# Side-chain chemistry in a minibinder for ubiquitin-related modifier 1

How does a small helical protein grip a surface that is partly greasy, partly charged and partly bare backbone? That was the problem posed by this site on ubiquitin-related modifier 1 from Dikarya. Leucine and isoleucine side chains lay on its strands, acidic groups sat nearby, and glycine-containing loops offered little besides main chain. Polar groups covered by a binder lose their water, and generally need another partner in its place.

The binding effects and structures described here all came from computation, and none was measured.

Target sequence: MSGSSIPLLKITVELGGGTELLTANKKLKKHILQVPAEVFPNELSRDSDKAAGISDGSNVVTNGTQSRHPATMSDLIQLVCRDVIVERHGMLVESDGSMKPGILVLINDADWELEGEMEYELQDGDQICLISTLHGG

Starting binder, 70 residues: QNVLERELAKVKNPKMRKRFEKEAKYNIEAGPGQDEAMLKFFESLYEKYKGTKVGPLLKFLVDVFRALLQ

This is the structural model for those sequences.
Amino acid sequence: MSGSSIPLLKITVELGGGTELLTANKKLKKHILQVPAEVFPNELSRDSDKAAGISDGSNVVTNGTQSRHPATMSDLIQLVCRDVIVERHGMLVESDGSMKPGILVLINDADWELEGEMEYELQDGDQICLISTLHGG
Amino acid sequence: QNVLERELAKVKNPKMRKRFEKEAKYNIEAGPGQDEAMLKFFESLYEKYKGTKVGPLLKFLVDVFRALLQ
Repeated sequence: MSGSSIPLLKITVELGGGTELLTANKKLKKHILQVPAEVFPNELSRDSDKAAGISDGSNVVTNGTQSRHPATMSDLIQLVCRDVIVERHGMLVESDGSMKPGILVLINDADWELEGEMEYELQDGDQICLISTLHGG
Repeated sequence: QNVLERELAKVKNPKMRKRFEKEAKYNIEAGPGQDEAMLKFFESLYEKYKGTKVGPLLKFLVDVFRALLQ
């Protein structure tokens, strides 16, 4: 059999406040995503972000072996931007990858500011909400 | 701005007050304006998410924008 597999975490991402309008199916608010429990740095980022050459050998190039880390909220947001959002990514994230001001983030009904924000380590079955408070007019 | 300061004074928890001020200022400065559509938007968000930990923030935004329309 091929080698060991990394377990997949089942993460539910709910989009609200208009963030669902950034997706291909503007009516589907809940997205169930499979996230590897461990990932390489920037493994889940968009191709355009990878093409920007972010690391100088730290994210794609090995010095023998590349280490995975436990998947975090940061990795989930990258995945959402890669696979769920199809337009106007700047309404969700800043160019440096941080969350756009005005977006509320819930982790299992808790405000992510209480859970470690981008560094929150994902757990199987997590329910994440991304809620825009910005009204486009 | 007196409306925002008045509504912030009602928030006892300092961490919540700082967070509420940040979100309100961003919506006042970045939004399309202070109008009925903005209030209706926050009211709908509040109704949907009032049982979550951001419910108090959404109620605060409703209260701020309702007062701004006076």

In the starting model, binder helix 2 reached the target's Asp111, Glu113 and the loop at Pro101. Helix 3 ran along target Ile131 to His135 and met Glu14, while the following loop and helix 4 covered target Leu104, Leu106 and Asp109. Each round mutated the incumbent, the best design so far, and was ranked against it.

## Round 1: Leu45 to Tyr and Leu58 to Phe

Set against the incumbent, the variant with Leu45 to Tyr and Leu58 to Phe was predicted to bind more weakly. Leu45, on helix 3, had rested on target Ile131 and Thr133, while Leu58, on helix 4, only grazed target Leu104 and Thr133. The variant could not be placed reliably. The rings may have crowded the interface, but their effects could not be separated, and both leucines stayed.

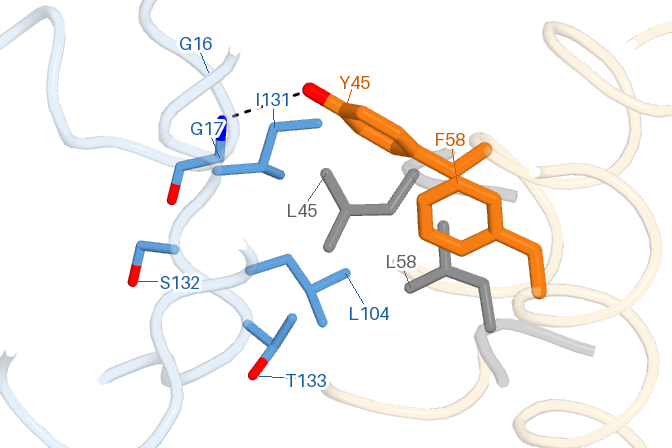
Leu45 to Tyr and Leu58 to Phe near target Leu104, Ile131 and Thr133, with old side chains gray, new ones orange and target residues blue. Only one of the repeated predictions is pictured each time, with dashes for its possible hydrogen bonds; the text goes by what most predictions agree on, which may be fewer bonds.

## Round 2: Leu45 to His

Against the target, Leu45 to His made for a far worse predicted binder and was dropped. No dependable binding arrangement emerged. Histidine is flat and polar, so it plausibly made a poor substitute for a branched hydrocarbon against target Ile131 and Thr133.

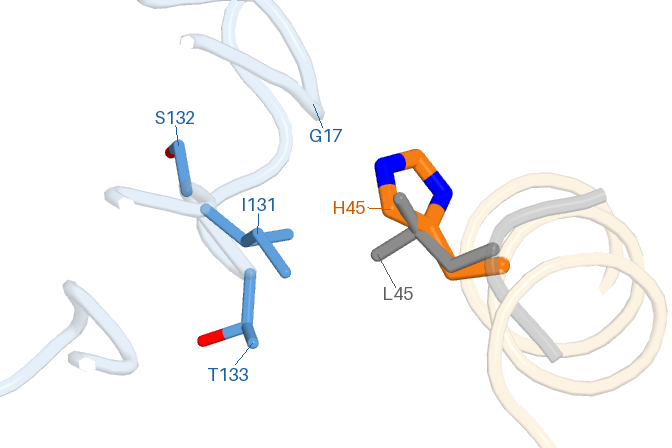
Leu45 to His beside target Gly17, Ile131, Ser132 and Thr133.

## Round 3: Pro32 to Lys

Pro32 to Lys was flagged by the predictions as far looser than the incumbent. The proline, in a binder loop, had leaned on target Gly137, whereas the lysine variant had no well-defined position. Because proline restricts the backbone, the mutation may have cost loop shape as well as a contact. Pro32 remained.

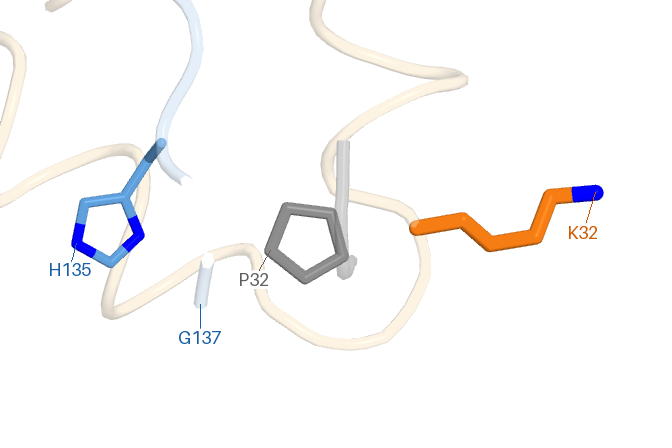
Pro32 to Lys near target His135 and Gly137, with the variant overlaid on the earlier design's pose.

## Round 4: Tyr49 to Phe

In terms of predicted binding, Tyr49 to Phe was a large step backward. This helix 3 tyrosine had hydrogen-bonded to target Glu14 and lain against Ile131. Phenylalanine lacks only the hydroxyl, yet the complex became uncertain, which suggested that the bond to Glu14 mattered. The tyrosine was retained.

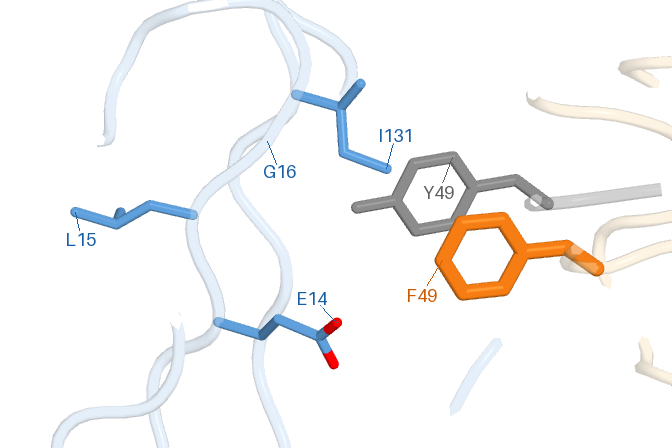
Tyr49 to Phe with target Glu14, Gly16 and Ile131.

## Round 5: Arg6 to Lys

The Arg6 to Lys mutation hurt modelled binding and was discarded. Arg6, on helix 1, had made no lasting contact with the target, and the variant gave no trustworthy placement despite keeping the charge. The contacts did not explain this result.

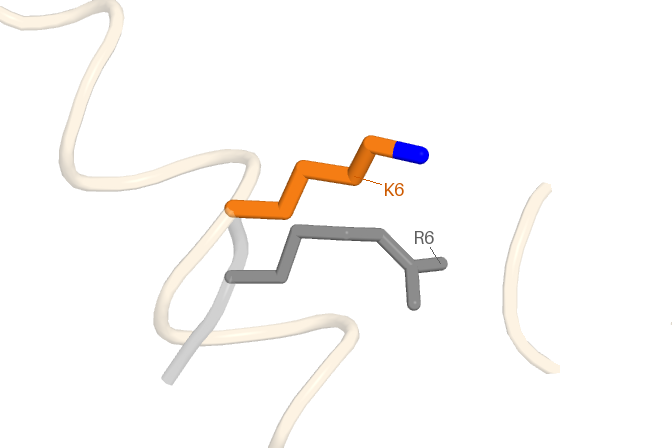
Arg6 to Lys, with no target residue near enough to draw.

## Round 6: Thr52 to Met

With Thr52 to Met, the binder was predicted to underperform the incumbent. Thr52 had touched target Leu106 from the loop between helices 3 and 4. Methionine's contacts were unresolved, but a long, flexible chain may have suited this turn less than a short, branched one. Threonine stayed.

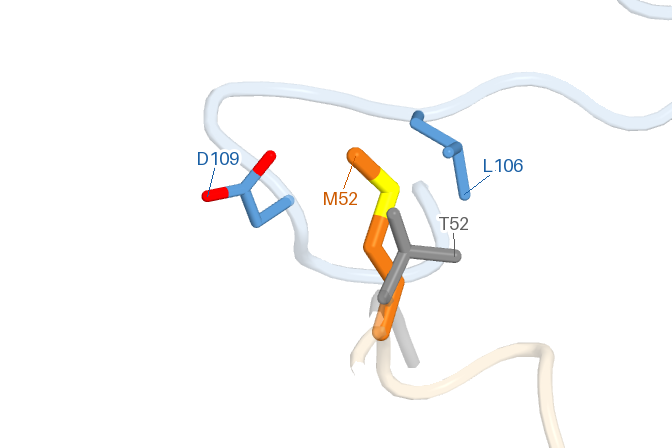
Thr52 to Met beside target Leu106 and Asp109.

## Round 7: Leu45 to Phe

Compared with the incumbent, the Leu45 to Phe variant was expected to bind much more weakly, and it was set aside. Leucine's fit on target Ile131 and Thr133 gave way to an uncertain complex. Phenylalanine is nonpolar, so polarity alone could not account for the losses at this position. Every replacement had carried a ring, which pointed to shape.

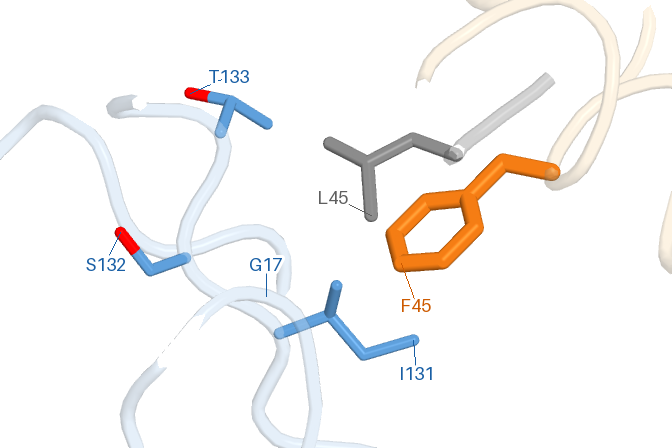
Leu45 to Phe with target Gly17, Ile131, Ser132 and Thr133.

## Round 8: Arg19 to Gln and Phe41 to Leu

Together, Arg19 to Gln and Phe41 to Leu made for a much poorer binder in the predictions, and neither was kept. Arg19, on helix 2, had formed salt bridges with target Asp111 and Glu113. Phe41, on helix 3, had covered target Gly17 and Thr133 to His135. The variant found no convincing orientation, and the lost charge, the lost ring or both could have been responsible.

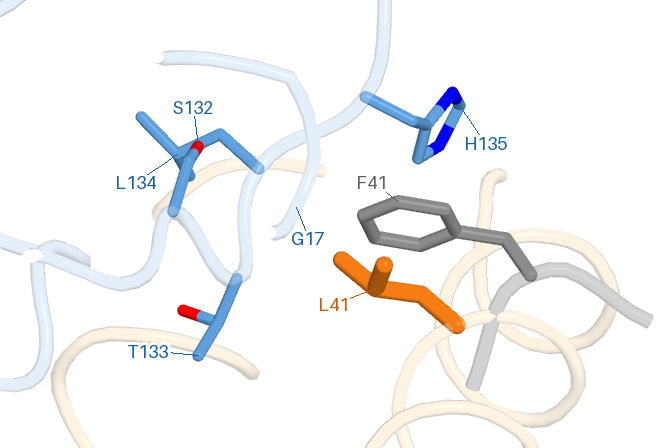
Phe41 to Leu near target Gly17, Thr133, Leu134 and His135.

## Round 9: Asn27 to Arg

Asn27 to Arg registered as looser than the incumbent in computed binding. On helix 2, arginine preserved asparagine's hydrogen bond and packing with target Thr133 and added a bond to the Gly102 backbone. However, the binder shifted, and its Phe41 lost touch with target Leu134 and His135. The extra bond apparently did not repay that disturbance, so Asn27 stayed.

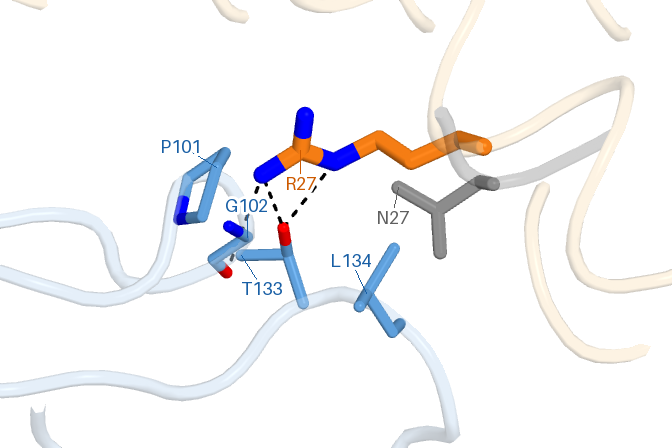
Asn27 to Arg among target Pro101, Gly102, Thr133 and Leu134.

## Round 10: Lys53 to Gln

For predicted binding, Lys53 to Gln was a large improvement, and the variant became the incumbent. Both versions of this loop residue touched target Ala110 and made a backbone-to-backbone hydrogen bond with Asp109. Glutamine traded packing against Asp109 for packing against Asp111, and hydrogen-bonded to the Asp111 backbone. Binder Leu58 also settled onto target Leu104.

Lysine might seem the natural partner for an acidic loop, but it had formed no salt bridge there. A shorter, neutral amide seemed better matched to the main chain on offer.

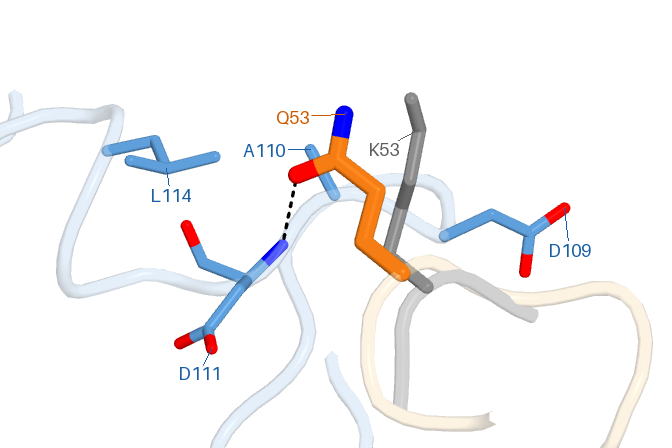
Lys53 to Gln beside target Asp109, Ala110, Asp111 and Leu114.

## Round 11: Lys48 to Asp and Leu57 to Phe

Mutating Lys48 to Asp and Leu57 to Phe hurt predicted binding, so the Gln53 incumbent stood. Lys48, on helix 3, had paired with target Glu14, although it also sat near the like-charged Lys29. Aspartate engaged neither. On helix 4, Phe57 met target Leu104 as leucine had, and elsewhere binder Asn27 gained contact with target Leu134. The missing salt bridge was a plausible cause, though it was not tested alone.

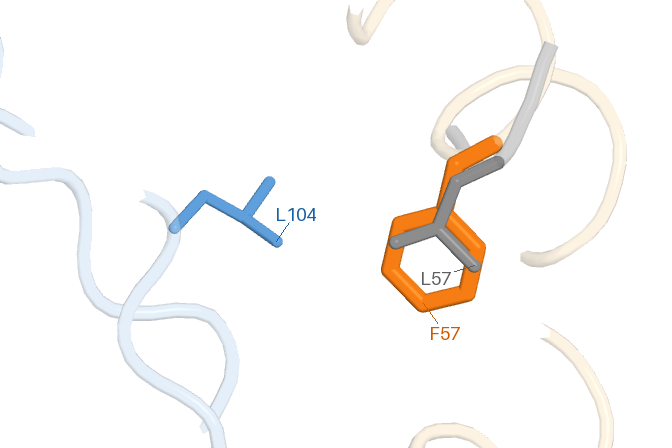
Leu57 to Phe next to target Leu104.

## Round 12: Phe41 to Tyr and Leu61 to Thr

Carrying Phe41 to Tyr and Leu61 to Thr, the binder fell far short of the incumbent in modelled affinity and was rejected. Tyr41 lay on target Gly16 and Gly17, giving up Thr133 and His135, while position 61, on helix 4, lost its faint touch on Thr133.

The whole binder moved. Its Tyr49 gained target Leu106, but Arg19 and Gln53 stopped packing against target Glu113 and Asp111, respectively. The added hydroxyl may have displaced the ring, or threonine may have unsettled the binder's own packing.

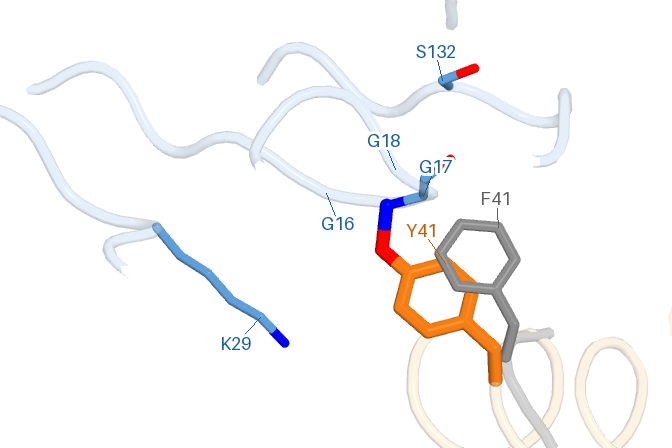
Phe41 to Tyr near target Gly16, Gly17, Lys29 and Ser132, with the old binder overlaid on the new pose.

## Round 13: Tyr49 to Trp and Leu58 to Lys

The variant with Tyr49 to Trp and Leu58 to Lys was computed to bind far more weakly than the incumbent and went no further. Its contacts could not be assigned. Tryptophan lacked the hydroxyl that had bonded to target Glu14, and lysine put a charge where leucine had met target Leu104. Either could have been costly.

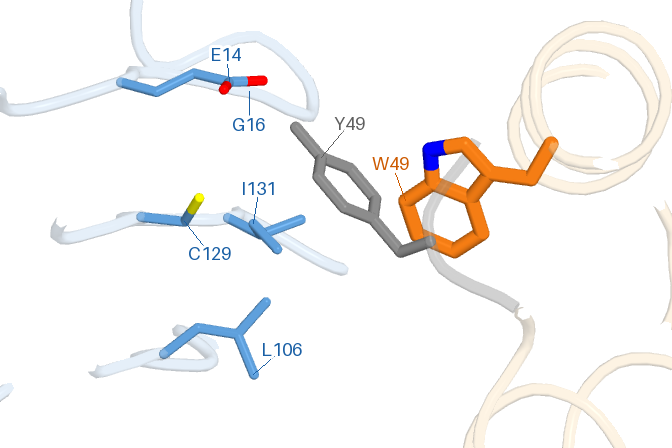
Tyr49 to Trp near target Glu14, Leu106 and Ile131, with the variant overlaid on the earlier design's pose.

## Round 14: Arg19 to Tyr

Arg19 to Tyr made for a far worse predicted binder, with no reliable placement, and arginine was retained. Tyrosine could not reproduce the salt bridges to target Asp111 and Glu113. This single mutation suggested that the acidic patch needed a positive partner, consistent with the earlier variant containing Gln19.

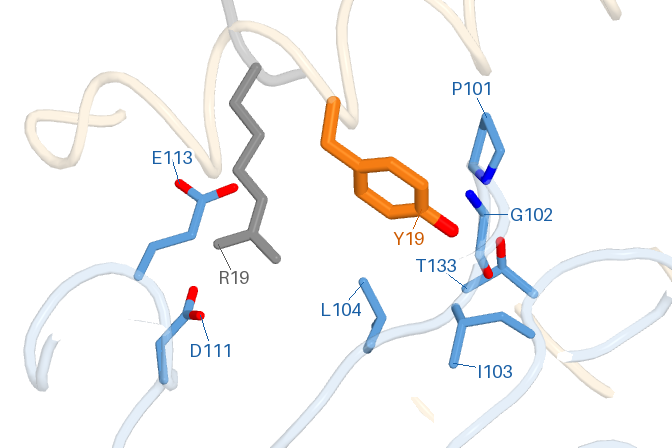
Arg19 to Tyr near target Leu104, Asp111 and Glu113, with the variant superimposed on the earlier design's pose.

## Round 15: Asn13 to Asp

Asn13 to Asp came out about level with the incumbent in predicted binding. Neither residue made sustained contact with the target from this binder loop, which probably explained why the new charge mattered so little. The mutation was not carried forward.

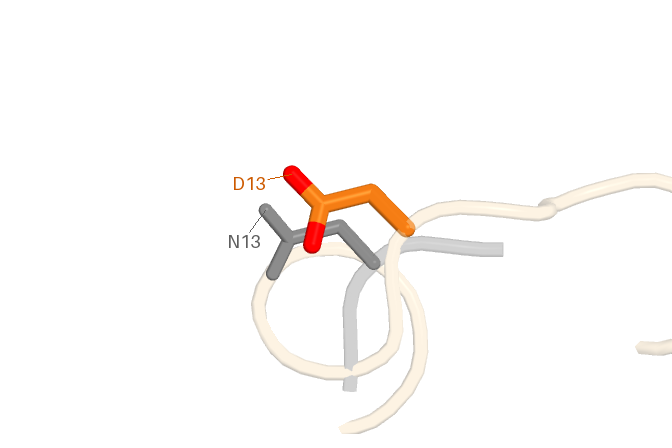
Asn13 to Asp, with no target residue close enough to appear.

## Round 16: Glu23 to Gln

In terms of computed binding, Glu23 to Gln was an improvement, and it joined Gln53 in a new incumbent. The helix 2 glutamate had only brushed target Gly102, Leu104 and Thr133. Glutamine hydrogen-bonded to the backbone of target Pro101. Binder Asn27 also gained a bond to the target's Thr133 backbone, while binder Met38 lost contact with target His135.

Proline's backbone offers only an acceptor, its carbonyl oxygen. An amide can donate a hydrogen bond to it and a carboxylate cannot, a likely reason for the gain.

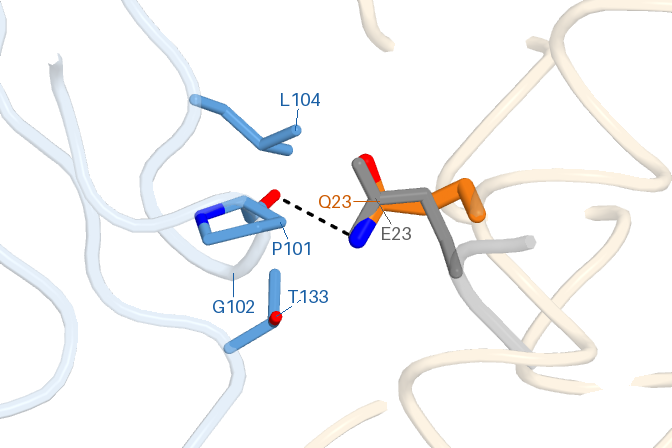
Glu23 to Gln among target Pro101, Gly102, Leu104 and Thr133.

## Round 17: Thr52 to Ser and Leu58 to Glu

The combination of Thr52 to Ser and Leu58 to Glu badly hurt predicted binding and was dropped. Thr52 had been resting on target Leu106 and Asp109, and Leu58 on Leu104, but the variant yielded no clear complex. Charges of both signs at position 58 had now accompanied large losses. That suggested a need for hydrocarbon, although each had come with a second mutation.

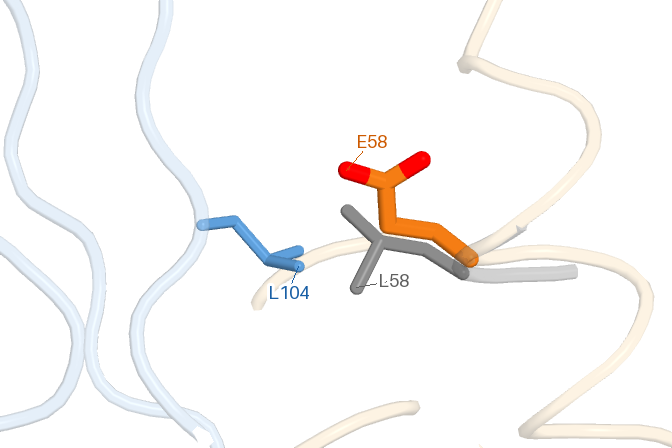
Leu58 to Glu beside target Leu104, with the variant overlaid on the earlier design's pose.

## Round 18: Phe42 to Val and Leu57 to Lys

With Phe42 to Val and Leu57 to Lys, the binder was expected to underperform, and the incumbent held. On helix 3, the smaller valine no longer reached target Thr133. Lys57 left target Leu104 to form salt bridges with Asp111 and Glu113, while binder Arg19 lost its own bridge to Asp111. Binder Gln23 switched its hydrogen bond from target Pro101 to Thr133, and Asn27 picked up target Leu134. The new bridges may simply have competed with an existing one while nonpolar packing was lost.

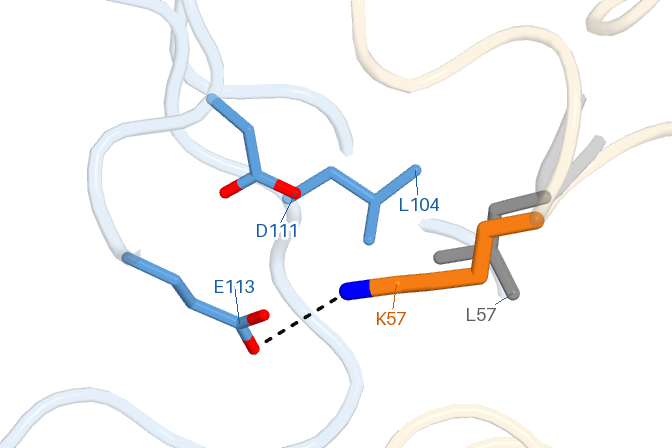
Leu57 to Lys with target Leu104, Asp111 and Glu113.

## Round 19: Phe41 to His and Phe42 to Tyr

Against the incumbent, the variant with Phe41 to His and Phe42 to Tyr was predicted to bind more tightly, and both mutations were kept. His41 preserved the contacts with target Gly17, Thr133 and His135, added Gly136, and hydrogen-bonded to the backbones of Ser132 and His135. Tyr42 still lay against target Thr133 and now bonded to its backbone. Binder Asn27 lost its own bond to that backbone, but it and Met38 both gained contact with target Leu134.

Each ring seemed to keep its packing role while supplying a polar partner for the main chain. Neither mutation was tried alone, so the credit belonged to the pair.

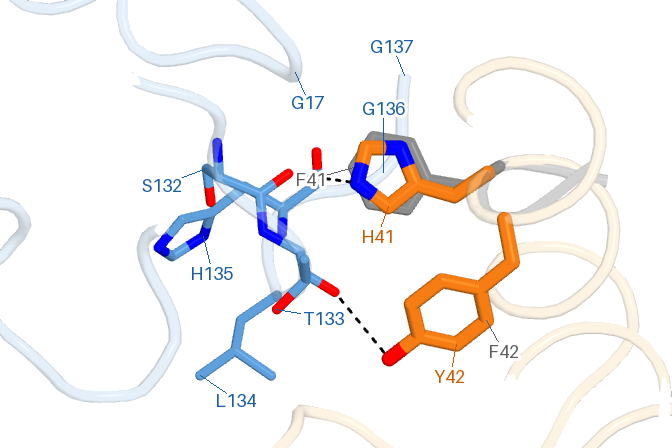
Phe41 to His and Phe42 to Tyr beside target Gly17 and Ser132 to Gly137.

## The resulting design

The best design overall combined Glu23 to Gln, Phe41 to His, Phe42 to Tyr and Lys53 to Gln. It ranked far above the start in predicted binding, and its interface was modelled with confidence.

Final sequence: QNVLERELAKVKNPKMRKRFEKQAKYNIEAGPGQDEAMLKHYESLYEKYKGTQVGPLLKFLVDVFRALLQ

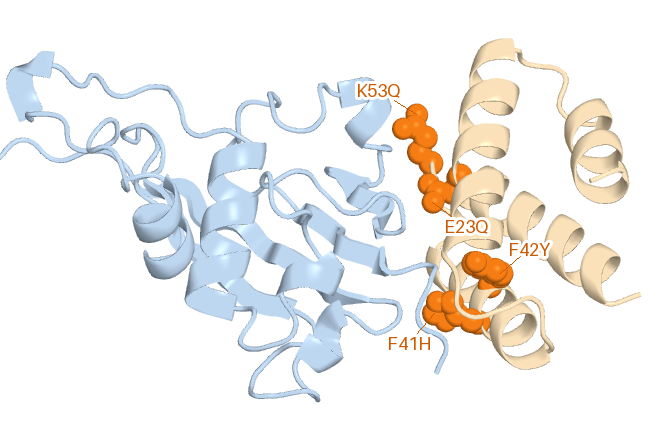
The whole final complex, with the target pale blue, the binder pale orange and side chains that differ from the start as orange spheres.

## What this target wants from a binder

The predictions favored neutral polar side chains that reached the target's backbone, a feature of every improvement. That meant amides at binder positions 23 and 53, facing target Pro101 and Asp111, and the hydrogen-bonding rings of His41 and Tyr42 along target Ser132 to His135.

They also favored keeping a positive Arg19 against target Asp111 and Glu113, and the Tyr49 hydroxyl, probably with Lys48, against target Glu14. The nonpolar surface was best served by leucine at position 45, over target Ile131, and, on the less direct evidence of paired mutations, at 57 and 58, over target Leu104. In the binder's loops, Pro32 and Thr52 were preferred to the alternatives tried.

The predictions argued against rings at position 45 and, more tentatively, against charges at 57 or 58 and leucine or tyrosine at 41. A new hydrogen bond or salt bridge was not enough in itself: the favored variants added polar contacts while leaving the surrounding packing largely intact.